A protein surface that mixes aromatic rings, a glycine-rich loop and charged side chains poses a chemical problem: a binder must cover the greasy parts while finding partners for any polar groups it cuts off from water. Here that surface belongs to a DUF1905 domain-containing protein from Actinomycetota, and the binder is a nanobody. Every structure and binding outcome below comes from computation, not experiment.

Target sequence: MDIVFDAELWVWDARRADTWTFVSLPADASDEISDLTEGSRPGFGSVRVRVRVGATTWTTSVFPDKARGCYVLPVKRAVREAEGLHPGDTTAVTLEVLTRPA

Starting nanobody: QVQLQESGGGLVQAGGSLRLSCAASGNSISDESMGWYRQAPGKEREFVAAIYDVGYPNYADSVKGRFTISRDNAKNTVYLQMNSLKPEDTAVYYCASDNLRYWGQGTQVTVSS

Structure prediction before any mutation:
């Protein structure tokens, strides 16, 4: 089951040396993830996903961002370098939710 | 089986600091989101802080700006630095893995006024 959306890369606190780059999930994608995990609550609100951006696929987690009212997805440096992505760029994102009760 | 062992709790005066450690044995936790819950007497466990597998931290509003979570994957350990402690931070602090499969036994933190 894949969740597909376009999202813009943004930087959390650009002044930090080890700052993070994210995309925000749109509201409908965030609601879908929230619904899928309602009865199977992860301990810290994170949801494990398999992600595809361009030619790169990796596993990570999305986690709630209360200030934004959505889930956010970290896009690690290795992926950004492989795909030539920079803050402000828009990219297509494909997610598959992996975290379910066994 | 994986064990999580907390340490670093104790008695401290308000305004003081403590550093909690959570050492994991058995399997590596480098692919796991890890974090801390706490439980005060007569209350439900509440989320304190998490550090996700990519190293991004998240904090409960009540501790943001005062607590810092970090991880050292080479030592298979998660840390919680607690500064500017308040009496309302008094609780048993538990280290836990993502999806709550593994929990520590807890370490007591007591903050006196």
């Amino acid at each position: 089951m894949d969740i597909v959306f376009d999202a813009e890369l943004w930087v959390w606190d650009a002044r930090r040396a080890d700052t993070w780059t994210f995309v925000s999930l749109p509201a409908d994608a965030s609601d879908e993830i929230s619904d899928l995990t309602e009865g199977s609550r992860p301990g810290f609100g994170s949801v494990r996903v398999r992600v595809r951006v361009g030619a790169t696929t990796w596993t990570t987690s999305v986690f709630p961002d209360k200030a934004r009212g959505c889930y956010v997805l970290p896009v690690k440096r290795a992926v950004r370098e492989a795909e030539g992505l920079h803050p402000g760029d828009t990219t297509a994102v494909t997610l598959e939710v992996l975290t379910r009760p066994a | 089986q994986v064990q999580l062992q907390e340490s670093g709790g104790g008695l401290v005066q308000a305004g003081g600091s403590l550093r909690l450690s959570c050492a994991a044995s058995g399997n590596s936790i480098s692919d796991e989101s890890m974090g801390w819950y706490r439980q005060a007497p007569g209350k439900e466990r509440e989320f304190v802080a998490a550090i996700y597998d990519v190293g991004y931290p998240n904090y409960a509003d009540s501790v943001k700006g005062r607590f810092t979570i970090s991880r050292d994957n080479a030592k298979n350990t998660v840390y919680l630095q607690m500064n500017s402690l308040k009496p309302e931070d008094t609780a048993v602090y538990y280290c836990a893995s993502d999806n709550l499969r593994y929990w520590g036994q807890g370490t007591q933190v007591t903050v006196s006024s």

Residues are numbered sequentially along each chain, not by an antibody scheme. Each variant is compared with the parent sequence, meaning the best design up to that point.

## Y102M

Binder Y102 lies in CDR3, and its contacts are unknown because the starting design cannot be placed reliably on the target. What does methionine do here?

The result is a predicted gain, and Y102M enters the parent sequence. M102 makes no consistent contact with the target, so the benefit may be indirect, perhaps through the shape of CDR3.

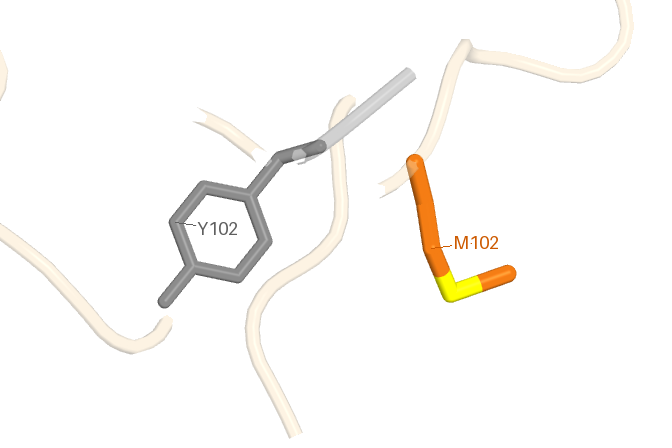
Y102M, with no target residue near enough to draw; close-ups show the old side chain in gray, the new one in orange and target residues in blue. These views use one predicted model apiece and draw its polar contacts as dashes; some don't hold up in repeat predictions, and the text doesn't count them.

## M34F and G55P

Binder M34 in CDR1 grazes target F44, and G55 in CDR2 grazes target W20. What happens when both become ring-bearing residues?

The calculation disfavors the pair, and the binding pose becomes uncertain. Phenylalanine adds bulk and proline restricts the backbone, but this variant cannot separate their effects.

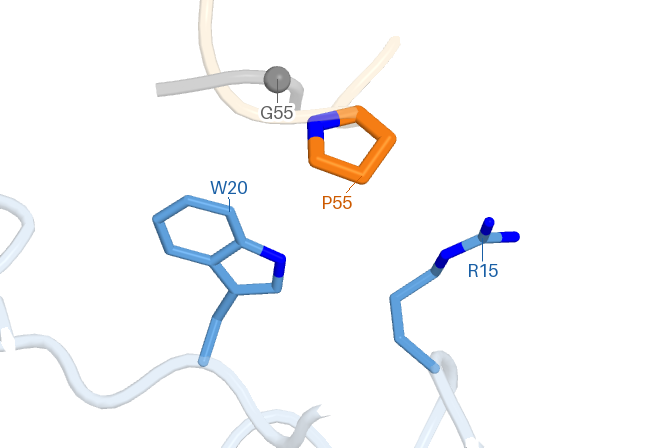
G55P, shown with target R15 and W20.

## S33R

Binder S33 in CDR1 hydrogen-bonds to target S46. Can arginine take over that role?

The modelled interaction gets much weaker, and no dependable pose emerges. Arginine can donate hydrogen bonds, but it is probably too long for a spacing that suits serine.

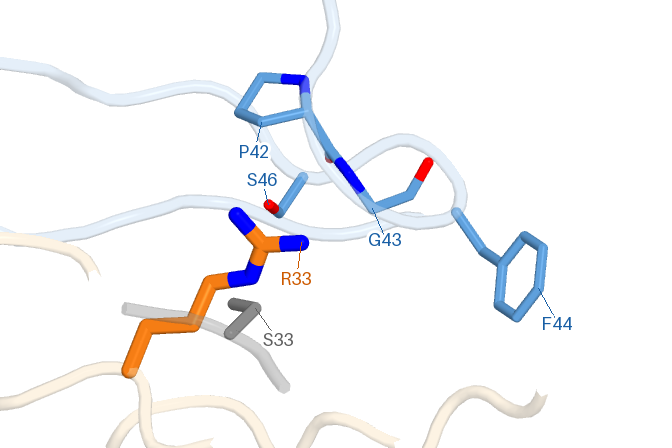
S33R, shown with target P42, G43, F44 and S46.

## Y56P

Binder Y56 in CDR2 rests against an aromatic cluster formed by target W12, W20, F22 and F63. How does proline fare there?

It brings a predicted loss and leaves the nanobody without a clear placement. Proline's small ring probably cannot cover the cluster, and it may also bend the loop.

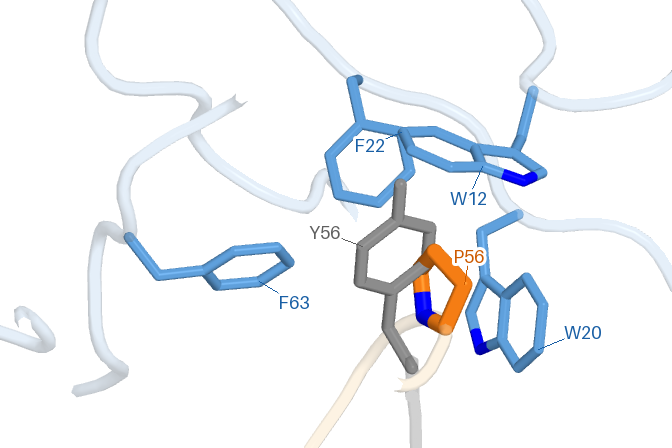
Y56P, shown with target W12, W20, F22 and F63.

## P57N

Binder P57 in CDR2 only brushes target W20. What follows from substituting the more flexible, polar asparagine?

This variant is strongly disfavored by the calculation, and its pose is unresolved. So light a contact hardly explains the result; proline may instead hold CDR2 in a useful shape.

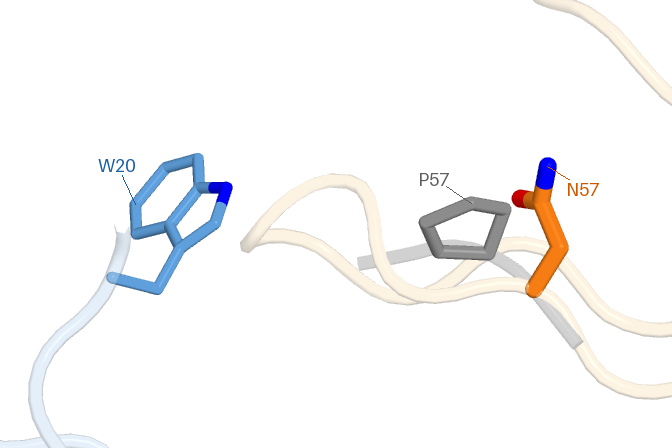
P57N, shown with target W20.

## G35W and G55F

Binder G35 in CDR1 lightly touches target F44, as G55 does target W20. What if both glycines become aromatic?

A large predicted loss follows, with no trustworthy pose. Either ring could crowd its surroundings, or the backbone may need glycine's freedom. Neither mutation can be blamed individually.

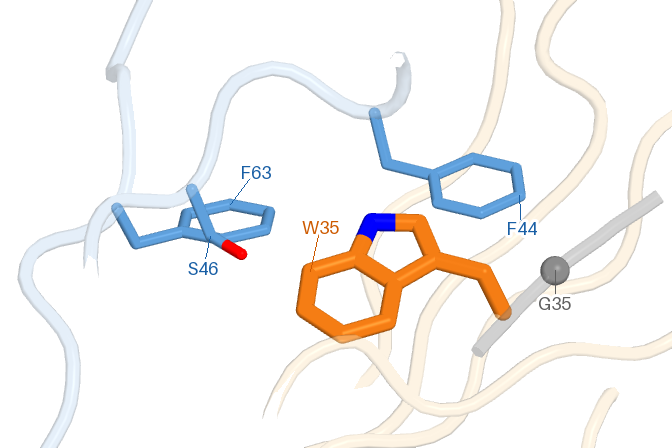
G35W, shown with target F44, S46 and F63.

## G35S

Binder G35, at the edge of target F44, now changes alone. Is there room for serine?

The modelled interaction weakens, and the pose is again uncertain. Together with the tryptophan variant, this suggests that position 35 has little tolerance for a side chain.

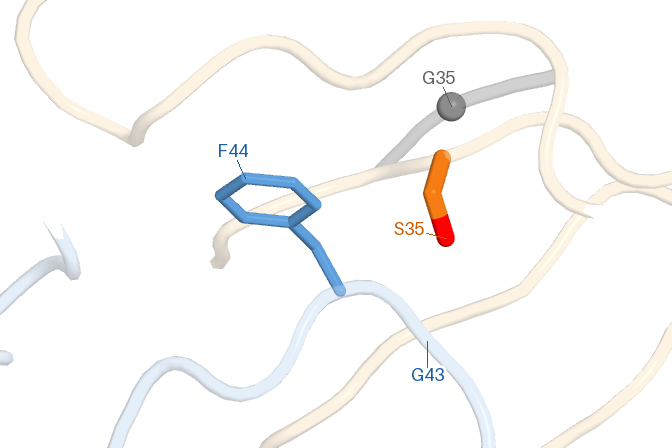
G35S, shown with target G43 and F44.

## A50V and D98E

Binder A50 in CDR2 lies against target F44. D98 in CDR3 contacts target G43 and F44, and hydrogen-bonds to the backbone of F44 and S46 and to the S46 side chain. What comes of slightly enlarging both?

The calculation strongly favors this variant, and both mutations join the parent sequence. V50 still meets F44, while E98 keeps the aspartate's contacts and adds a hydrogen bond to the backbone of target G45. Elsewhere, binder D31 now packs against target R48, binder D53 hydrogen-bonds to target S61, and binder A96 meets target P42.

Valine plausibly fills more space beside F44, and glutamate's longer reach may seat its carboxylate better among the loop's backbone NH groups. The credit cannot be divided between them.

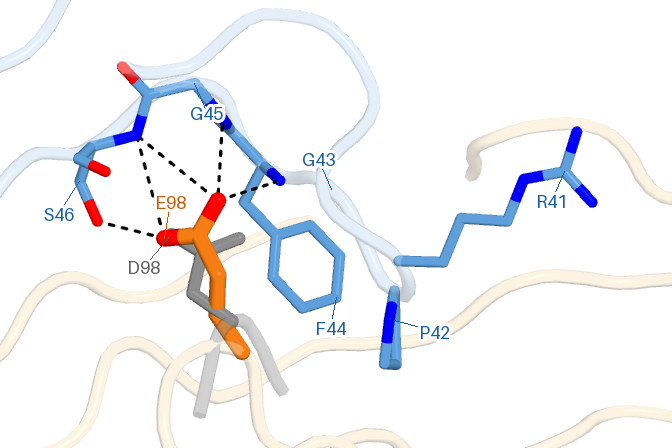
D98E, shown with the target loop from R41 to S46.

## Y52H

Binder Y52 in CDR2 sits against target S46 and F63. Can histidine, a smaller polar ring, stand in?

The predicted loss is large. H52 keeps F63 but loses S46. Binder Y56 gains a hydrogen bond to target D65, but the recently acquired contacts with target R48, S61 and P42 disappear. Histidine may be too short to support the same fit.

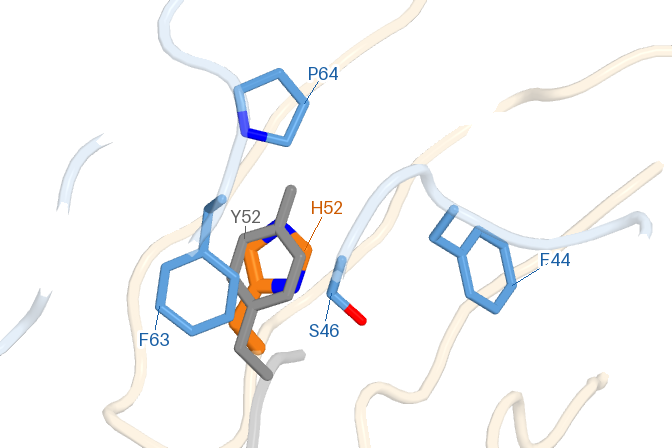
Y52H, shown with target F44, S46, F63 and P64.

## Y56F

Binder Y56 contacts target W12, W20, F22 and F63. What is the effect of removing just its hydroxyl?

The modelled interaction gets much stronger, and Y56F is carried into the parent sequence. F56 touches the same residues, so new partners do not explain the gain. A likely reason is that phenylalanine preserves the aromatic packing without the cost of burying a hydroxyl in a nonpolar cluster.

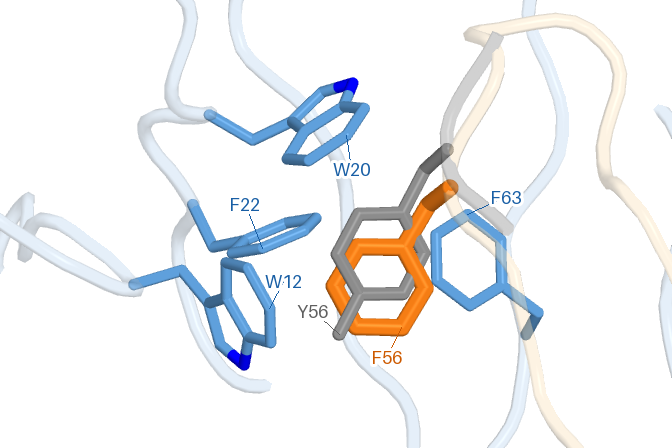
Y56F, shown with target W12, W20, F22 and F63.

## S97H

Binder S97 in CDR3 makes only glancing contact with target P42. How does histidine compare?

The calculation disfavors it heavily. H97 finds no lasting partner on the target, binder D31 loses its packing and salt bridge with target R48, and binder V54 loses a backbone hydrogen bond to target W20. Such scattered losses suggest that the added bulk disturbs how the nanobody sits.

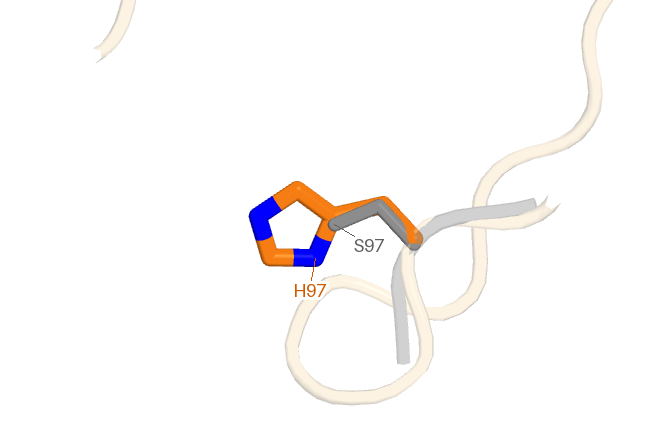
S97H, with the old binder laid onto the new pose and no target residue near enough to draw.

## F56M

Binder F56 nestles among target W12, W20, F22 and F63. Does a flexible hydrophobic chain serve as well as a ring?

Methionine gives a large predicted loss. It reaches W12, W20 and F22 but misses F63. Binder D31 also parts from target R48, and binder D53 loses its hydrogen bond to the backbone of target S61. The cluster seems to need a broad, flat ring as well as hydrophobicity.

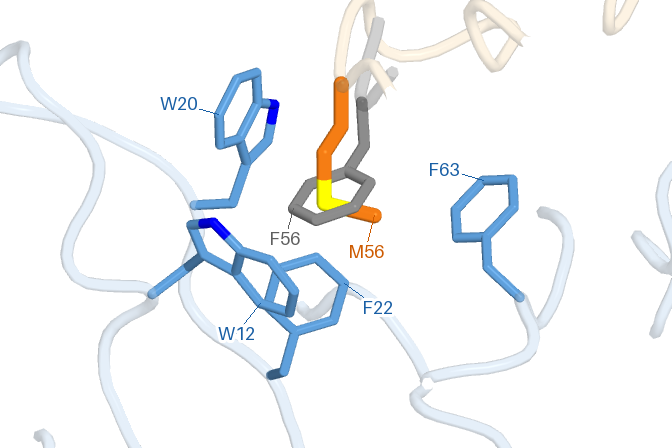
F56M, shown with target W12, W20, F22 and F63.

## S97R

Binder S97 just reaches target P42. What does a long, charged arginine do in its place?

The modelled interaction becomes far weaker. R97 merely skims target F44. Binder Y52 gains contact with F44, but the links from binder D31 to target R48 and from binder D53 to the target S61 backbone are lost. As with histidine, size is a plausible cause.

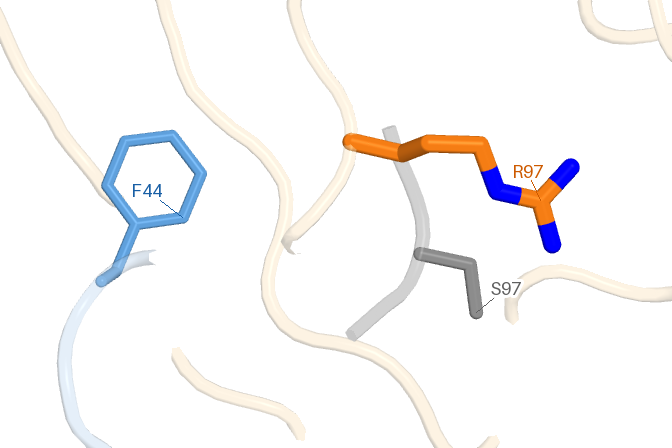
S97R, shown with target F44.

## Y52F

Binder Y52 leans on target S46 and F63. What does removing the hydroxyl do to this tyrosine?

Here the change is strongly disfavored by the calculation. F52 keeps both partners and adds target F44, yet binder D31 loses target R48 and binder D53 loses the target S61 backbone. The hydroxyl appears to matter, although no hydrogen bond from it to the target is seen that would explain why. The same substitution can have opposite effects a few residues apart.

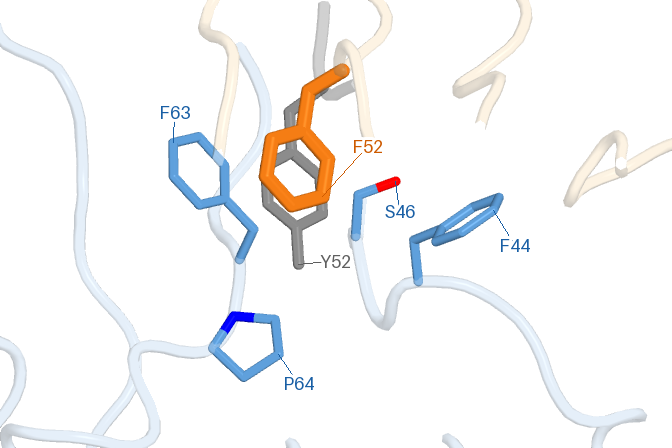
Y52F, shown with target F44, S46, F63 and P64.

## P57V

Binder P57 lies at the fringe of target W20. Can valine, nonpolar and similar in size, replace it?

The outcome is a large predicted loss. V57 has no persistent target contact, and the links from binder D31 to target R48 and from binder S33 to target S46 vanish. Since polar and nonpolar replacements both fare badly, proline's backbone constraint is probably what counts.

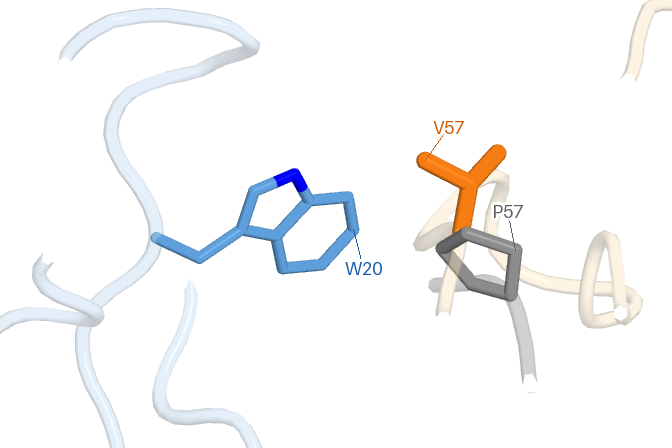
P57V, shown with target W20.

## M34F

Binder M34 has marginal contact with target F44. How does phenylalanine fare without an accompanying mutation?

It weakens the modelled interaction sharply. F34 still only grazes F44, while binder D31 loses target R48 and binder D53 loses the target S61 backbone. This position usually points into a nanobody's core, so a rigid ring may displace CDR1 from within.

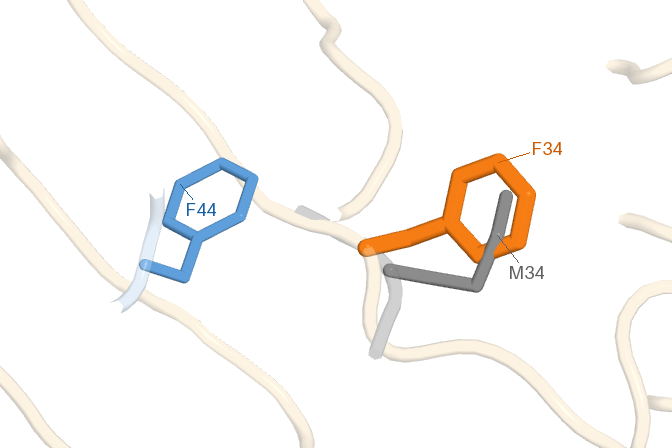
M34F, shown with target F44.

## D31I

Binder D31 in CDR1 packs against target R48 and forms a salt bridge with it. What happens when isoleucine removes the charge?

The calculation shows a large loss. I31 has no stable target contact, and the pose shifts: binder F56 meets target D65, and binder N58 reaches target K66 and the P64 backbone. Meanwhile binder S33 loses its hydrogen bond to target S46, and binder D53 loses both its salt bridge with R48 and its bond to the target S61 backbone. The charge pair probably helps fix the nanobody's orientation.

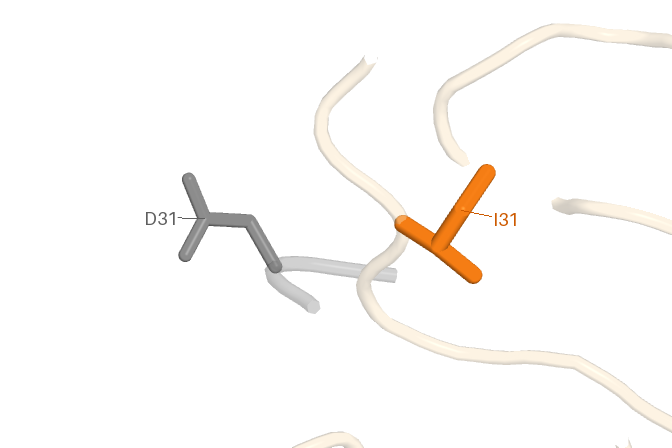
D31I, with the old binder laid onto the new pose and no target residue near enough to draw.

## Y52I

Binder Y52 spans target S46 and F63. Can a branched aliphatic side chain do that job?

Isoleucine is heavily disfavored by the calculation. It retains only F63. Binder V54 loses its backbone hydrogen bond to target W20 and its contact with F63, and binder E98 no longer packs against target G43. With histidine and phenylalanine also giving predicted losses, this position seems to need tyrosine's ring and hydroxyl together.

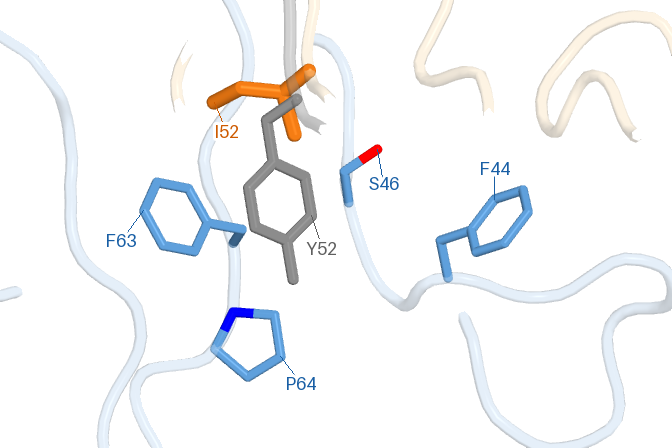
Y52I, shown with target F44, S46, F63 and P64.

## What the target wants

The best design carries A50V, Y56F, D98E and Y102M. It is predicted to bind far better than the starting nanobody, and its interface is modelled with confidence.

Final sequence: QVQLQESGGGLVQAGGSLRLSCAASGNSISDESMGWYRQAPGKEREFVAVIYDVGFPNYADSVKGRFTISRDNAKNTVYLQMNSLKPEDTAVYYCASENLRMWGQGTQVTVSS

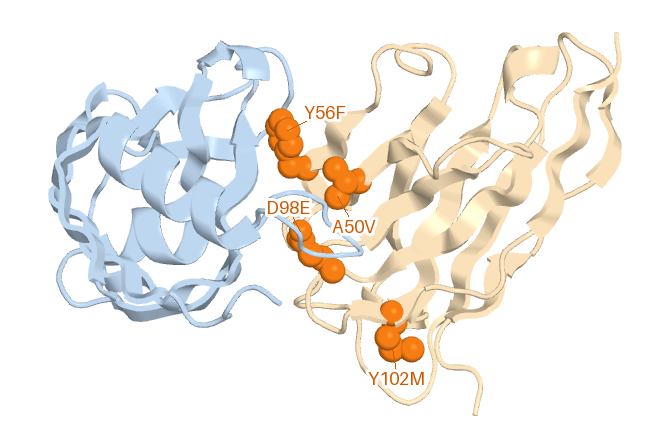
The final complex, with the target in pale blue, the binder in pale orange and the side chains that differ from the start as orange spheres.

The predictions favor nonpolar cover for the target's aromatic residues. Binder position 56 does best with phenylalanine against target W12, W20, F22 and F63, while binder V54 packs against target W20, F63 and P74. Target F44 is enclosed by binder V50, A96 and the framework residues Y37 and F47, and binder A96 and W103 cover target P42. At binder position 52, tyrosine is preferred to every replacement tried.

Around this packing, the predictions favor well-placed polar groups. Binder E98, introduced together with V50, offers a carboxylate to the target backbone from F44 to S46, and the short binder S33 hydrogen-bonds to target S46. Binder D31 and D53 supply negative charge to target R48, with D53 also bonding to target S61.

Residues with little direct contact matter too: the predictions favor keeping binder M34, G35, P57, S97 and M102. They argue against added bulk at 33, 34, 35 and 97, against removing the proline at 57 or the charge at 31, and against giving up the aromatic ring at 56.